The starting design is a 79-residue helical minibinder directed at a C4-dehydrogenating lytic cellulose monooxygenase from Dikarya. All structures here are generated computationally, and the effects on binding are predicted from them rather than measured.

Target sequence: MHLSSVALGLGLAASVAQGHYVYPGLTSGSVRTPAWTHVRRTVDMYNMAPVQDVTTTAIRCNVDPAFSTKEILTVQAGTEVGFWMQSGISHTGPLFFYLAKVPAGQTAATWDGSGSVWFKIYEEKANTGGSVSWPNAGTSNPKVTLPKSLPNGDYLLRVEHIAMHGAYTLNGAQHYLACGQITVTGGGSGTPGPLVSFPGAYKPTDPGILYNMYASDKTYINPGPKIWLG

Starting design: SMKEELERLKKELKEMKKNGASGKEKKKFYEKFKKAMEKLGLSQQLEDMMEIFGAEPEEMDEQMYKFFMFMIEQLLAQQ

Predicted structure:
């Protein structure tokens, strides 16, 4: 803690020194998209502030309404897609990925992601054999393998890391999330589900959101729907 | 001194916001800010942040403006 404070005192990016982070672009193989061209730029980007109120529309994609993200990345089902970060995930907490299939008549660049349309494709199990931890610690390129049976079409891809260090108080969890714009090819005839809405999927009092990582009982129950494995 | 240089940058940034700034004025500010960061050994951190913004200096938007002000104030607090 004291050494971290000294490092913060030197910080050019005070937001990074506070353990805040954003996901400016997508990765797919050797592709690394420019900032905010394929990922919707998030609100309050200057300090990289998290979302804490899970009942507002910010919990969906945290979109800065003053910025328009216009490009869509074509990716193949069954391959890895991810987000790049300049810093890494520095807080303890779970990592999730969700998809929402864009309805007919819209594209991944035009659709707002409203409705009961989101399904989870990645979640992690907490390691509880000491201080609670998750496998994502320190990654600067969170990524997921798209299920091979994923139907072809446009999707919003939602990455989310929930920092738990303050989650023992109501609205104390910090949600670091963003939405990428992708077109999926080479997929199949799967039936993704369960489907949920953002807001809607999370309650402020869910045990995976209002959670005391310092308690003796470190049992963690993932918020949101059951994972769809394809 | 670095404190005096940072105070001048802070004043310039406030005037740019108050009066509006051309792309040329924005780029000129950025070049001065970049030189100050180089003197502080923060060139790589600045380059990383500019990649995160994804915009050219002459295209400084409200979020970039807020960032430069925030950084100057943090650095002044350390001087």
């Amino acid at each position: 803690m004291h050494l971290s404070s000294v490092a913060l005192g030197l910080g050019l990016a005070a937001s990074v020194a506070q353990g805040h982070y954003v996901y400016p672009g997508l990765t797919s193989g050797s592709v690394r998209t420019p900032a905010w061209t394929h990922v919707r730029r998030t609100v309050d980007m200057y300090n990289m502030a998290p979302v804490q109120d899970v009942t507002t529309t910010a919990i969906r994609c945290n979109v800065d309404p003053a910025f328009s993200t216009k490009e869509i990345l074509t990716v193949q089902a069954g391959t890895e897609v991810g987000f790049w970060m300049q810093s890494g995930i520095s807080h303890t907490g779970p990592l999730f990925f969700y998809l929402a299939k864009v309805p007919a008549g819209q594209t991944a660049a035009t659709w707002d992601g409203s409705g009961s349309v989101w399904f989870k494709i990645y979640e992690e199990k907490a390691n509880t054999g000491g201080s609670v931890s998750w496998p994502n610690a320190g990654t600067s390129n969170p990524k997921v393998t798209l299920p091979k049976s994923l139907p072809n079409g446009d999707y919003l891809l939602r990455v989310e890391h929930i920092a738990m260090h303050g989650a023992y108080t109501l609205n104390g969890a910090q949600h670091y999330l963003a939405c990428g714009q992708i077109t999926v090819t080479g997929g199949g005839s799967g039936t993704p589900g369960p489907l949920v809405s953002f807001p809607g999927a999370y309650k402020p009092t869910d045990p995976g959101i209002l959670y005391n990582m310092y308690a003796s009982d470190k049992t963690y129950i993932n918020p949101g729907p059951k994972i769809w494995l394809g | 001194s670095m404190k005096e240089e940072l105070e001048r940058l802070k004043k310039e940034l406030k005037e740019m916001k108050k009066n509006g700034a051309s792309g040329k004025e924005k780029k000129k500010f950025y070049e001065k800010f970049k030189k100050a960061m180089e003197k502080l050994g923060l060139s790589q951190q600045l380059e990383d942040m500019m990649e995160i913004f994804g915009a050219e200096p002459e295209e400084m938007d409200e979020q970039m403006y807020k960032f430069f002000m925030f950084m100057i104030e943090q650095l002044l607090a350390q001087q």

The binder lies against the target mainly through helices 3 and 4. On helix 3, Ile52 nestles among target Pro24, Met45, Met48 and Gln86 and makes a backbone hydrogen bond to Trp36. Binder Asp48, Met49 and Phe53 rest against target Gln86, Met48 and Met45, respectively, while Glu51 reaches target Arg32, Trp84 and Gln86. In the following loop, Asp61 pairs with target Arg41.

On helix 4, Gln63 and Lys66 meet the target loop spanning Asp44 to Tyr46, and Met71 and Gln78 touch target Leu12 and Gly9. Each mutant is built on and compared with the best design so far, called the reference, and only improvements are carried forward.

## Mutant 1: Phe53Arg

The Phe53Arg mutant is expected to be a weaker binder than the starting design. Phe53, on helix 3, lies against target Met45, and with arginine there the binder cannot be placed reliably. A charged group is probably a poor substitute for an aromatic ring beside methionine.

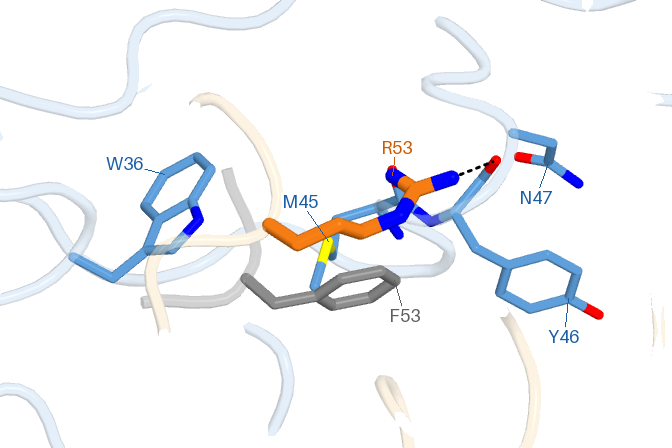
Phe53Arg, with the old side chain in gray, the new one in orange and target Trp36, Met45, Tyr46 and Asn47 in blue. These views use one predicted model apiece and draw its polar contacts as dashes; the discussion ignores those that don't recur across predictions.

## Mutant 2: Leu46Gln

Weaker binding is also predicted for Leu46Gln. This helix 3 leucine has no consistent target contact, so direct contacts do not explain why the mutant's placement becomes uncertain. A polar glutamine may disturb the packing of the binder's own helices.

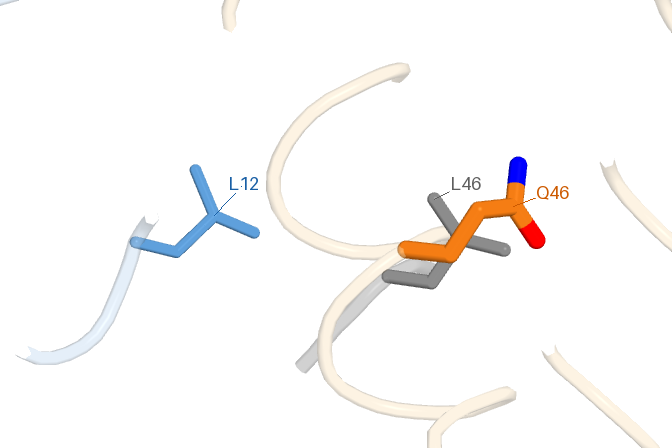
Leu46Gln, shown with target Leu12.

## Mutant 3: Leu42Asp/Phe67Glu

Leu42Asp/Phe67Glu is expected to be a much weaker binder. Leu42 on helix 3 only grazes target Leu10, and Phe67 on helix 4 brushes target Leu12 and Tyr46. With both acidic, no dependable complex emerges. Charges may be costly in these largely nonpolar surroundings, but the two effects cannot be separated.

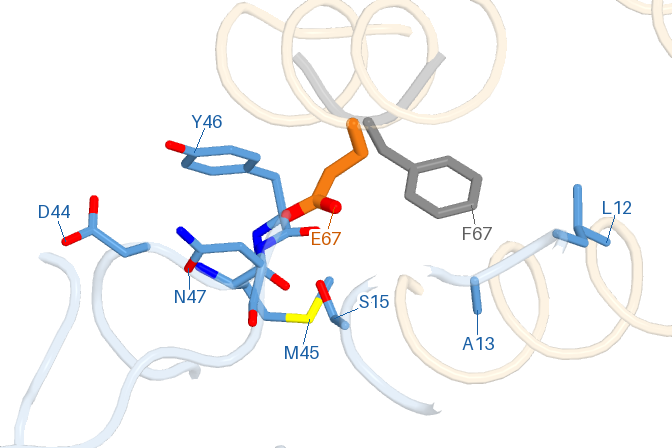
Phe67Glu laid onto the reference pose, with target residues including Leu12, Asp44 and Tyr46.

## Mutant 4: Leu42Ala

Leu42Ala leaves predicted binding about the same. Alanine keeps the marginal contact with target Leu10, but the binder shifts: its Gln45 meets target Ala13, Gln74 meets Leu12, and Gln78 trades packing against Gly9 for Leu8. A large side chain thus seems unnecessary at position 42.

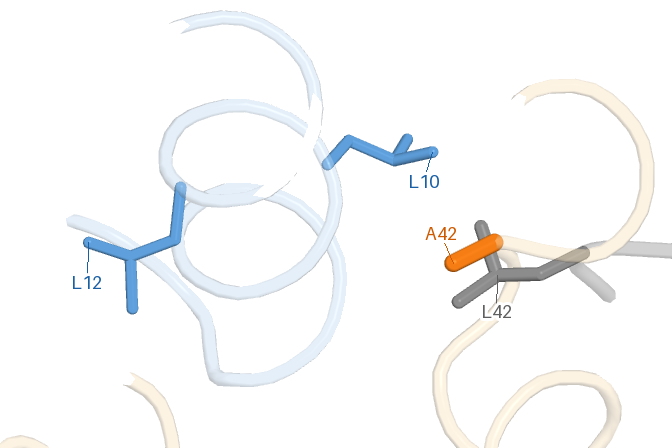
Leu42Ala, shown with target Leu10 and Leu12.

## Mutant 5: Asp61Leu/Phe70Ala

A much weaker binder is expected from Asp61Leu/Phe70Ala. Leucine cannot form the salt bridge between the binder loop and target Arg41, and alanine removes a helix 4 ring that lightly touches target Ser15. The bound arrangement is no longer well defined, which could reflect the lost charge pair, the lost bulk or both.

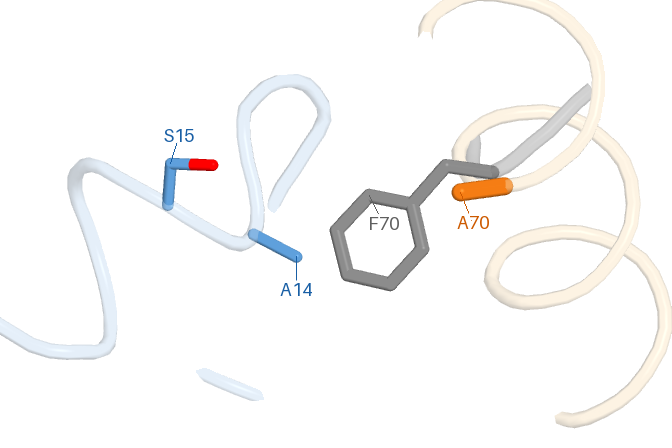
Phe70Ala laid onto the reference pose, with target Ala14 and Ser15.

## Mutant 6: Glu51Phe

With Glu51Phe, the design is expected to bind about as well as the reference. The ring stays against target Trp84 but gives up the salt bridge to Arg32 and the hydrogen bond to Gln86. Elsewhere, binder Gln63 gains target Arg41 and Ile52 loses Met48. Aromatic packing may offset the missing polar interactions, and the reference keeps Glu51.

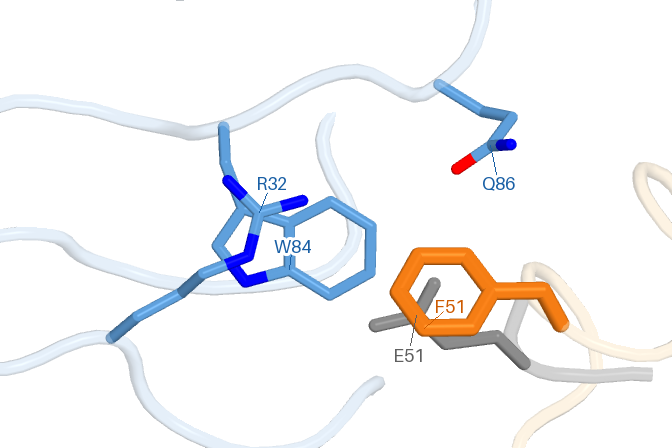
Glu51Phe, shown with target Arg32, Trp84 and Gln86.

## Mutant 7: Gln63Phe

Predicted binding is far weaker for Gln63Phe. The glutamine rests on target Asp44 and hydrogen-bonds to the backbone of Met45 and Tyr46. A phenyl ring is bulkier and cannot satisfy backbone polar groups, which probably explains why the mutant finds no convincing position on the target.

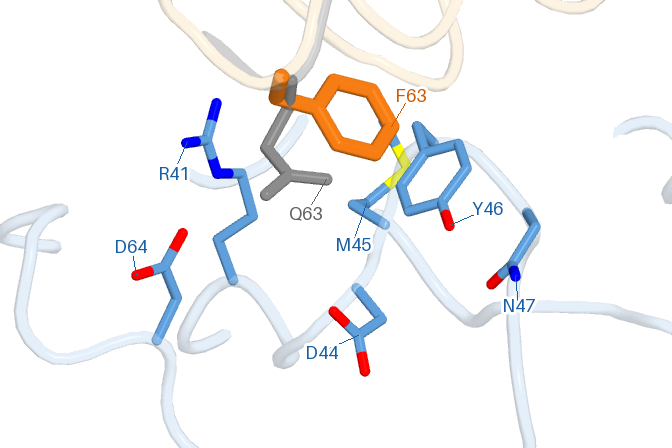
Gln63Phe laid onto the reference pose, with target residues including Asp44, Met45 and Tyr46.

## Mutant 8: Gln45Ile

No clear change in binding is expected from Gln45Ile. On helix 3, isoleucine turns a glancing contact with target Leu12 into closer packing. Binder Phe70 and Leu75 also gain target Gly11 and Leu10, while Met49 and Gln78 lose their packing against Met48 and Gly9. These changes appear to cancel, and the starting design remains the reference.

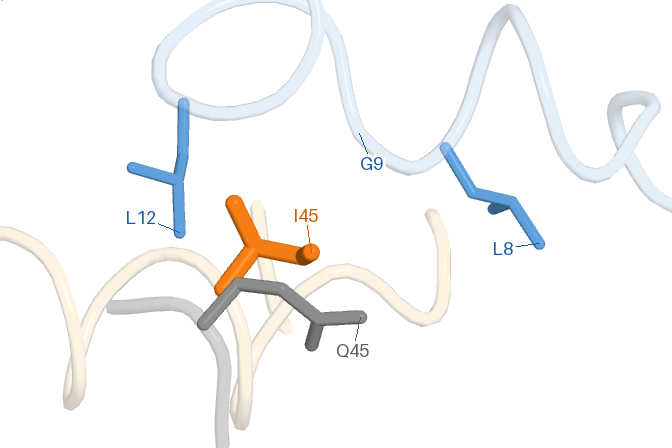
Gln45Ile, shown with target Leu8, Gly9 and Leu12.

## Mutant 9: Phe70Met

The Phe70Met mutant is expected to be a stronger binder and becomes the reference. Where phenylalanine only skims target Ser15, methionine settles against Tyr46. Its flexible, sulfur-containing chain probably fits this aromatic surface better than a rigid ring can. The improvement comes although binder Ile52 and Gln78 lose packing against target Met48 and Gly9.

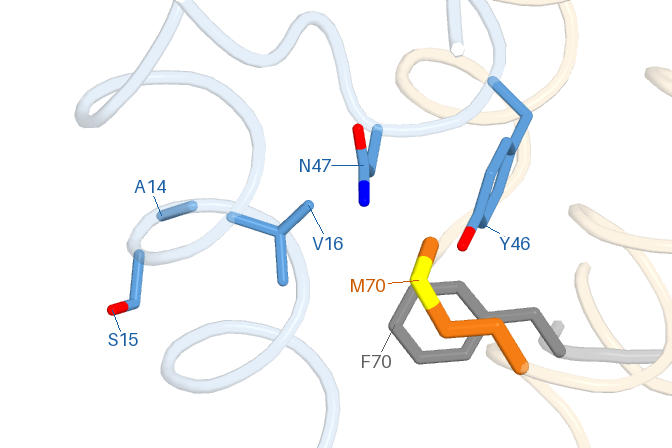
Phe70Met, shown with target residues including Ser15, Tyr46 and Asn47.

## Mutant 10: Lys66Val

Adding Lys66Val is expected to give a much weaker binder. Lys66 lies along target Tyr46, whereas the valine mutant has no trustworthy bound structure. Short, branched valine presumably cannot cover the ring as lysine does. It also offers no cation to the aromatic face and is less suited to a helix.

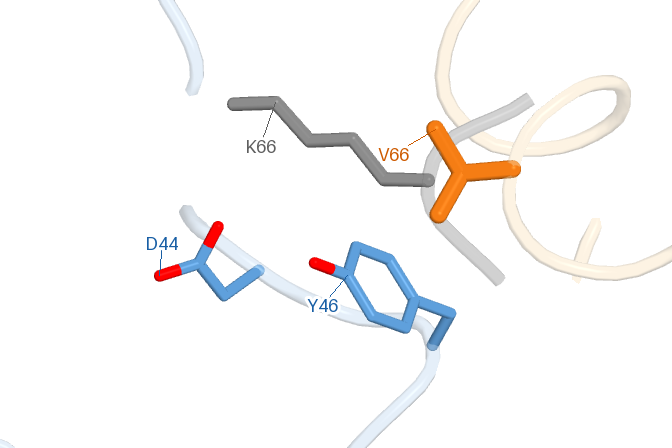
Lys66Val, shown with target Asp44 and Tyr46.

## Mutant 11: Phe67Trp/Met71Glu

Stronger binding is predicted for Phe67Trp/Met71Glu, and both mutations join Phe70Met in the reference. The larger indole of Trp67 lies against target Tyr46, which phenylalanine scarcely reaches. Met71 has no persistent contact in the preceding reference, whereas Glu71 hydrogen-bonds to the backbone of target Ala13. Either new helix 4 contact could contribute.

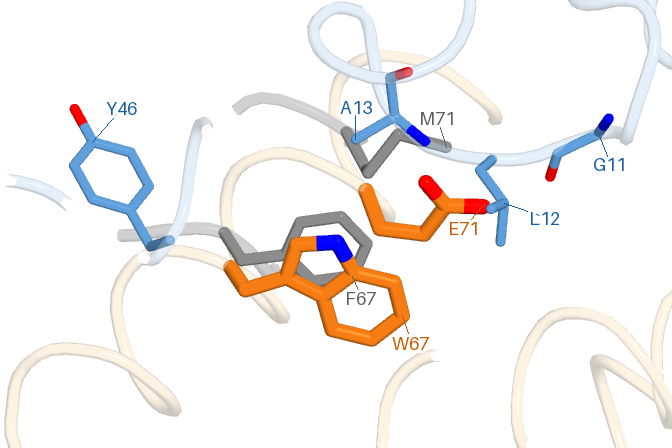
Phe67Trp/Met71Glu, shown with target Gly11, Leu12, Ala13 and Tyr46.

## Mutant 12: Glu51Arg/Phe53Gly

Glu51Arg/Phe53Gly is expected to be a weaker binder. Arg51 keeps a hydrogen bond to target Gln86 but loses Trp84 and the salt bridge with Arg32, whose charge it now shares. Gly53 retains only faint contact with target Met45 and Trp36. Binder Met49 and Ile52 also lose target Met48 and Pro24. The thinner packing along helix 3 apparently outweighs new contacts from binder Gln63 to target Arg41, Thr42 and Asp64.

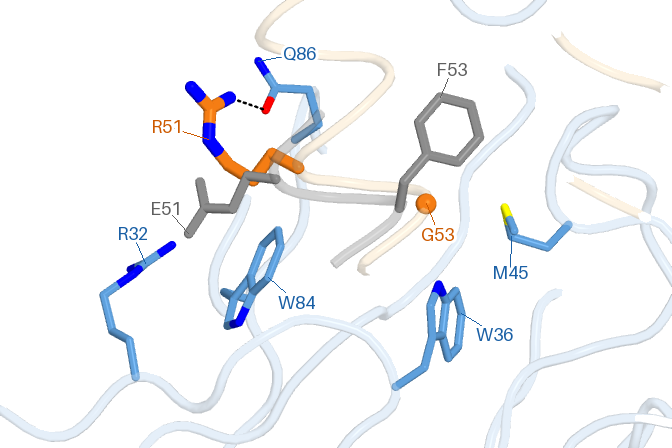
Glu51Arg/Phe53Gly, shown with target Arg32, Trp36, Met45, Trp84 and Gln86.

## Mutant 13: Glu71Trp

Glu71Trp sharply weakens predicted binding. Tryptophan lies against target Gly11 and Leu12, but the hydrogen bond to the Ala13 backbone disappears, as does that from binder Gln63 to the target Tyr46 backbone. This target helix seems better served by a hydrogen-bond acceptor at position 71 than by added bulk.

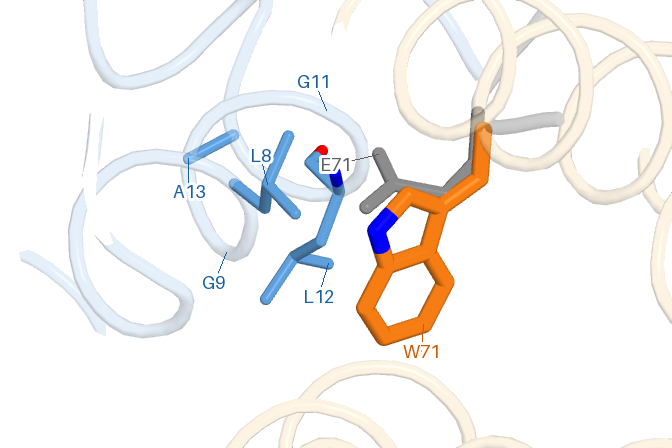
Glu71Trp, shown with target residues including Gly11, Leu12 and Ala13.

## Mutant 14: Glu51Asp

A weaker binder is expected from Glu51Asp. The shorter acid loses the salt bridge to target Arg32 and hardly reaches Ala35, Trp84 or Gln86. New contacts from binder Asp48, Met49 and Gln63 to target Gln86, Tyr46 and Arg41 do not compensate. Since phenylalanine is tolerated here in the starting design, reaching Trp84 may matter more than carrying a negative charge.

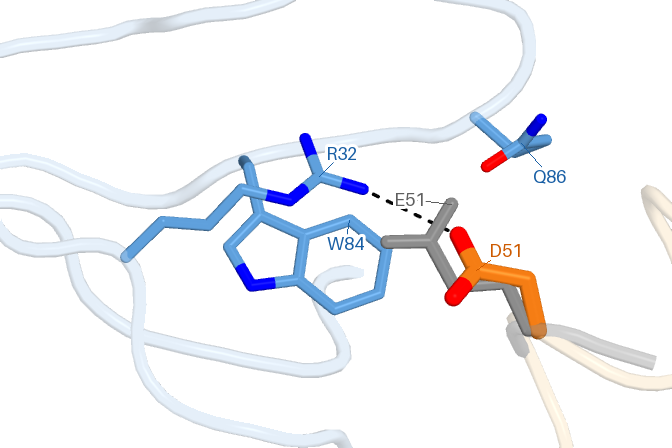
Glu51Asp, shown with target Arg32, Trp84 and Gln86.

## Mutant 15: Ile52Glu

With Ile52Glu, the design is expected to bind far more weakly. Isoleucine fills the space between target Pro24, Met45 and Gln86, and the mutant has no reliable placement. Burying a carboxylate in this mostly nonpolar site probably strips it of water without providing a charged partner.

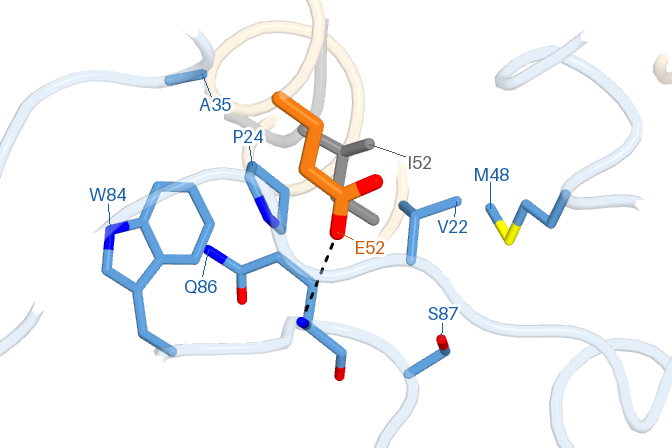
Ile52Glu, shown with target residues including Val22, Pro24, Met48 and Gln86.

## Mutant 16: Ile52Phe/Met70Tyr

Much weaker binding is predicted for Ile52Phe/Met70Tyr. Rigid rings replace both the isoleucine beside target Pro24 and Met45 and the methionine now lying against target Ala13 and Tyr46, leaving the complex poorly defined. Phe52 may be too large, and Tyr70 may forfeit methionine's advantage over phenylalanine, but neither is tested alone.

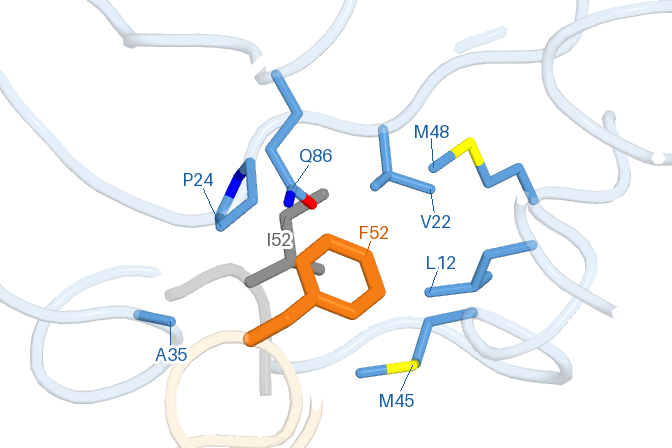
Ile52Phe, shown with target residues including Pro24, Met45, Met48 and Gln86.

## Mutant 17: Ala55Leu

Ala55Leu is expected to be a stronger binder and is kept. In the binder loop, alanine has no lasting target contact, and leucine only brushes target Arg41. Binder Gln63, however, now rests against Arg41 and hydrogen-bonds to target Asp64 and the Thr42 backbone. Leucine may act indirectly by settling the loop. The same Gln63 contacts appear with Glu51Arg/Phe53Gly, so they do not guarantee an improvement.

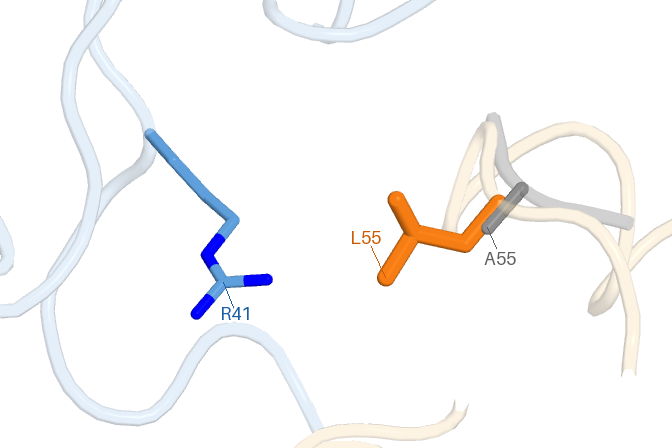
Ala55Leu, shown with target Arg41.

## Final design and target preferences

The best design overall carries Ala55Leu/Phe67Trp/Phe70Met/Met71Glu and is expected to be a much stronger binder than the starting design, with a confidently modelled interface.

Final design: SMKEELERLKKELKEMKKNGASGKEKKKFYEKFKKAMEKLGLSQQLEDMMEIFGLEPEEMDEQMYKWFMMEIEQLLAQQ

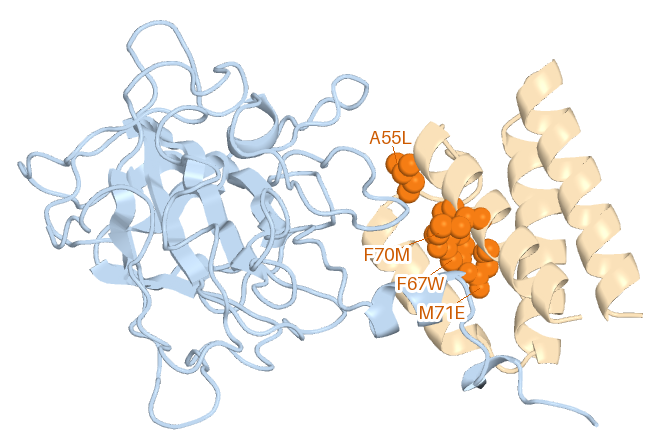
The final complex, with the target in pale blue, the binder in pale orange and the side chains of Ala55Leu/Phe67Trp/Phe70Met/Met71Glu as orange spheres.

The predictions favor a binder that surrounds target Tyr46 with long or aromatic side chains, here Met49, Lys66, Trp67 and a flexible Met70. They also favor polar groups facing the target backbone: Gln63 at Thr42, Met45 and Tyr46, and Glu71 at the helix near the N terminus, where it bonds to Gly11 and Leu12 in the final complex.

On helix 3, the preferred pattern is a compact hydrophobic Ile52, a nonpolar Phe53 against target Met45, and a residue at 51 long enough to reach target Trp84. In the loop, leucine is preferred to alanine at 55, and Asp61 retains its salt bridge to target Arg41, although its individual contribution is untested. The predictions argue against charge at 52 or 53, a short side chain at 51 or 66, a bulky aromatic in place of Gln63 or Glu71, and a polar replacement for Leu46.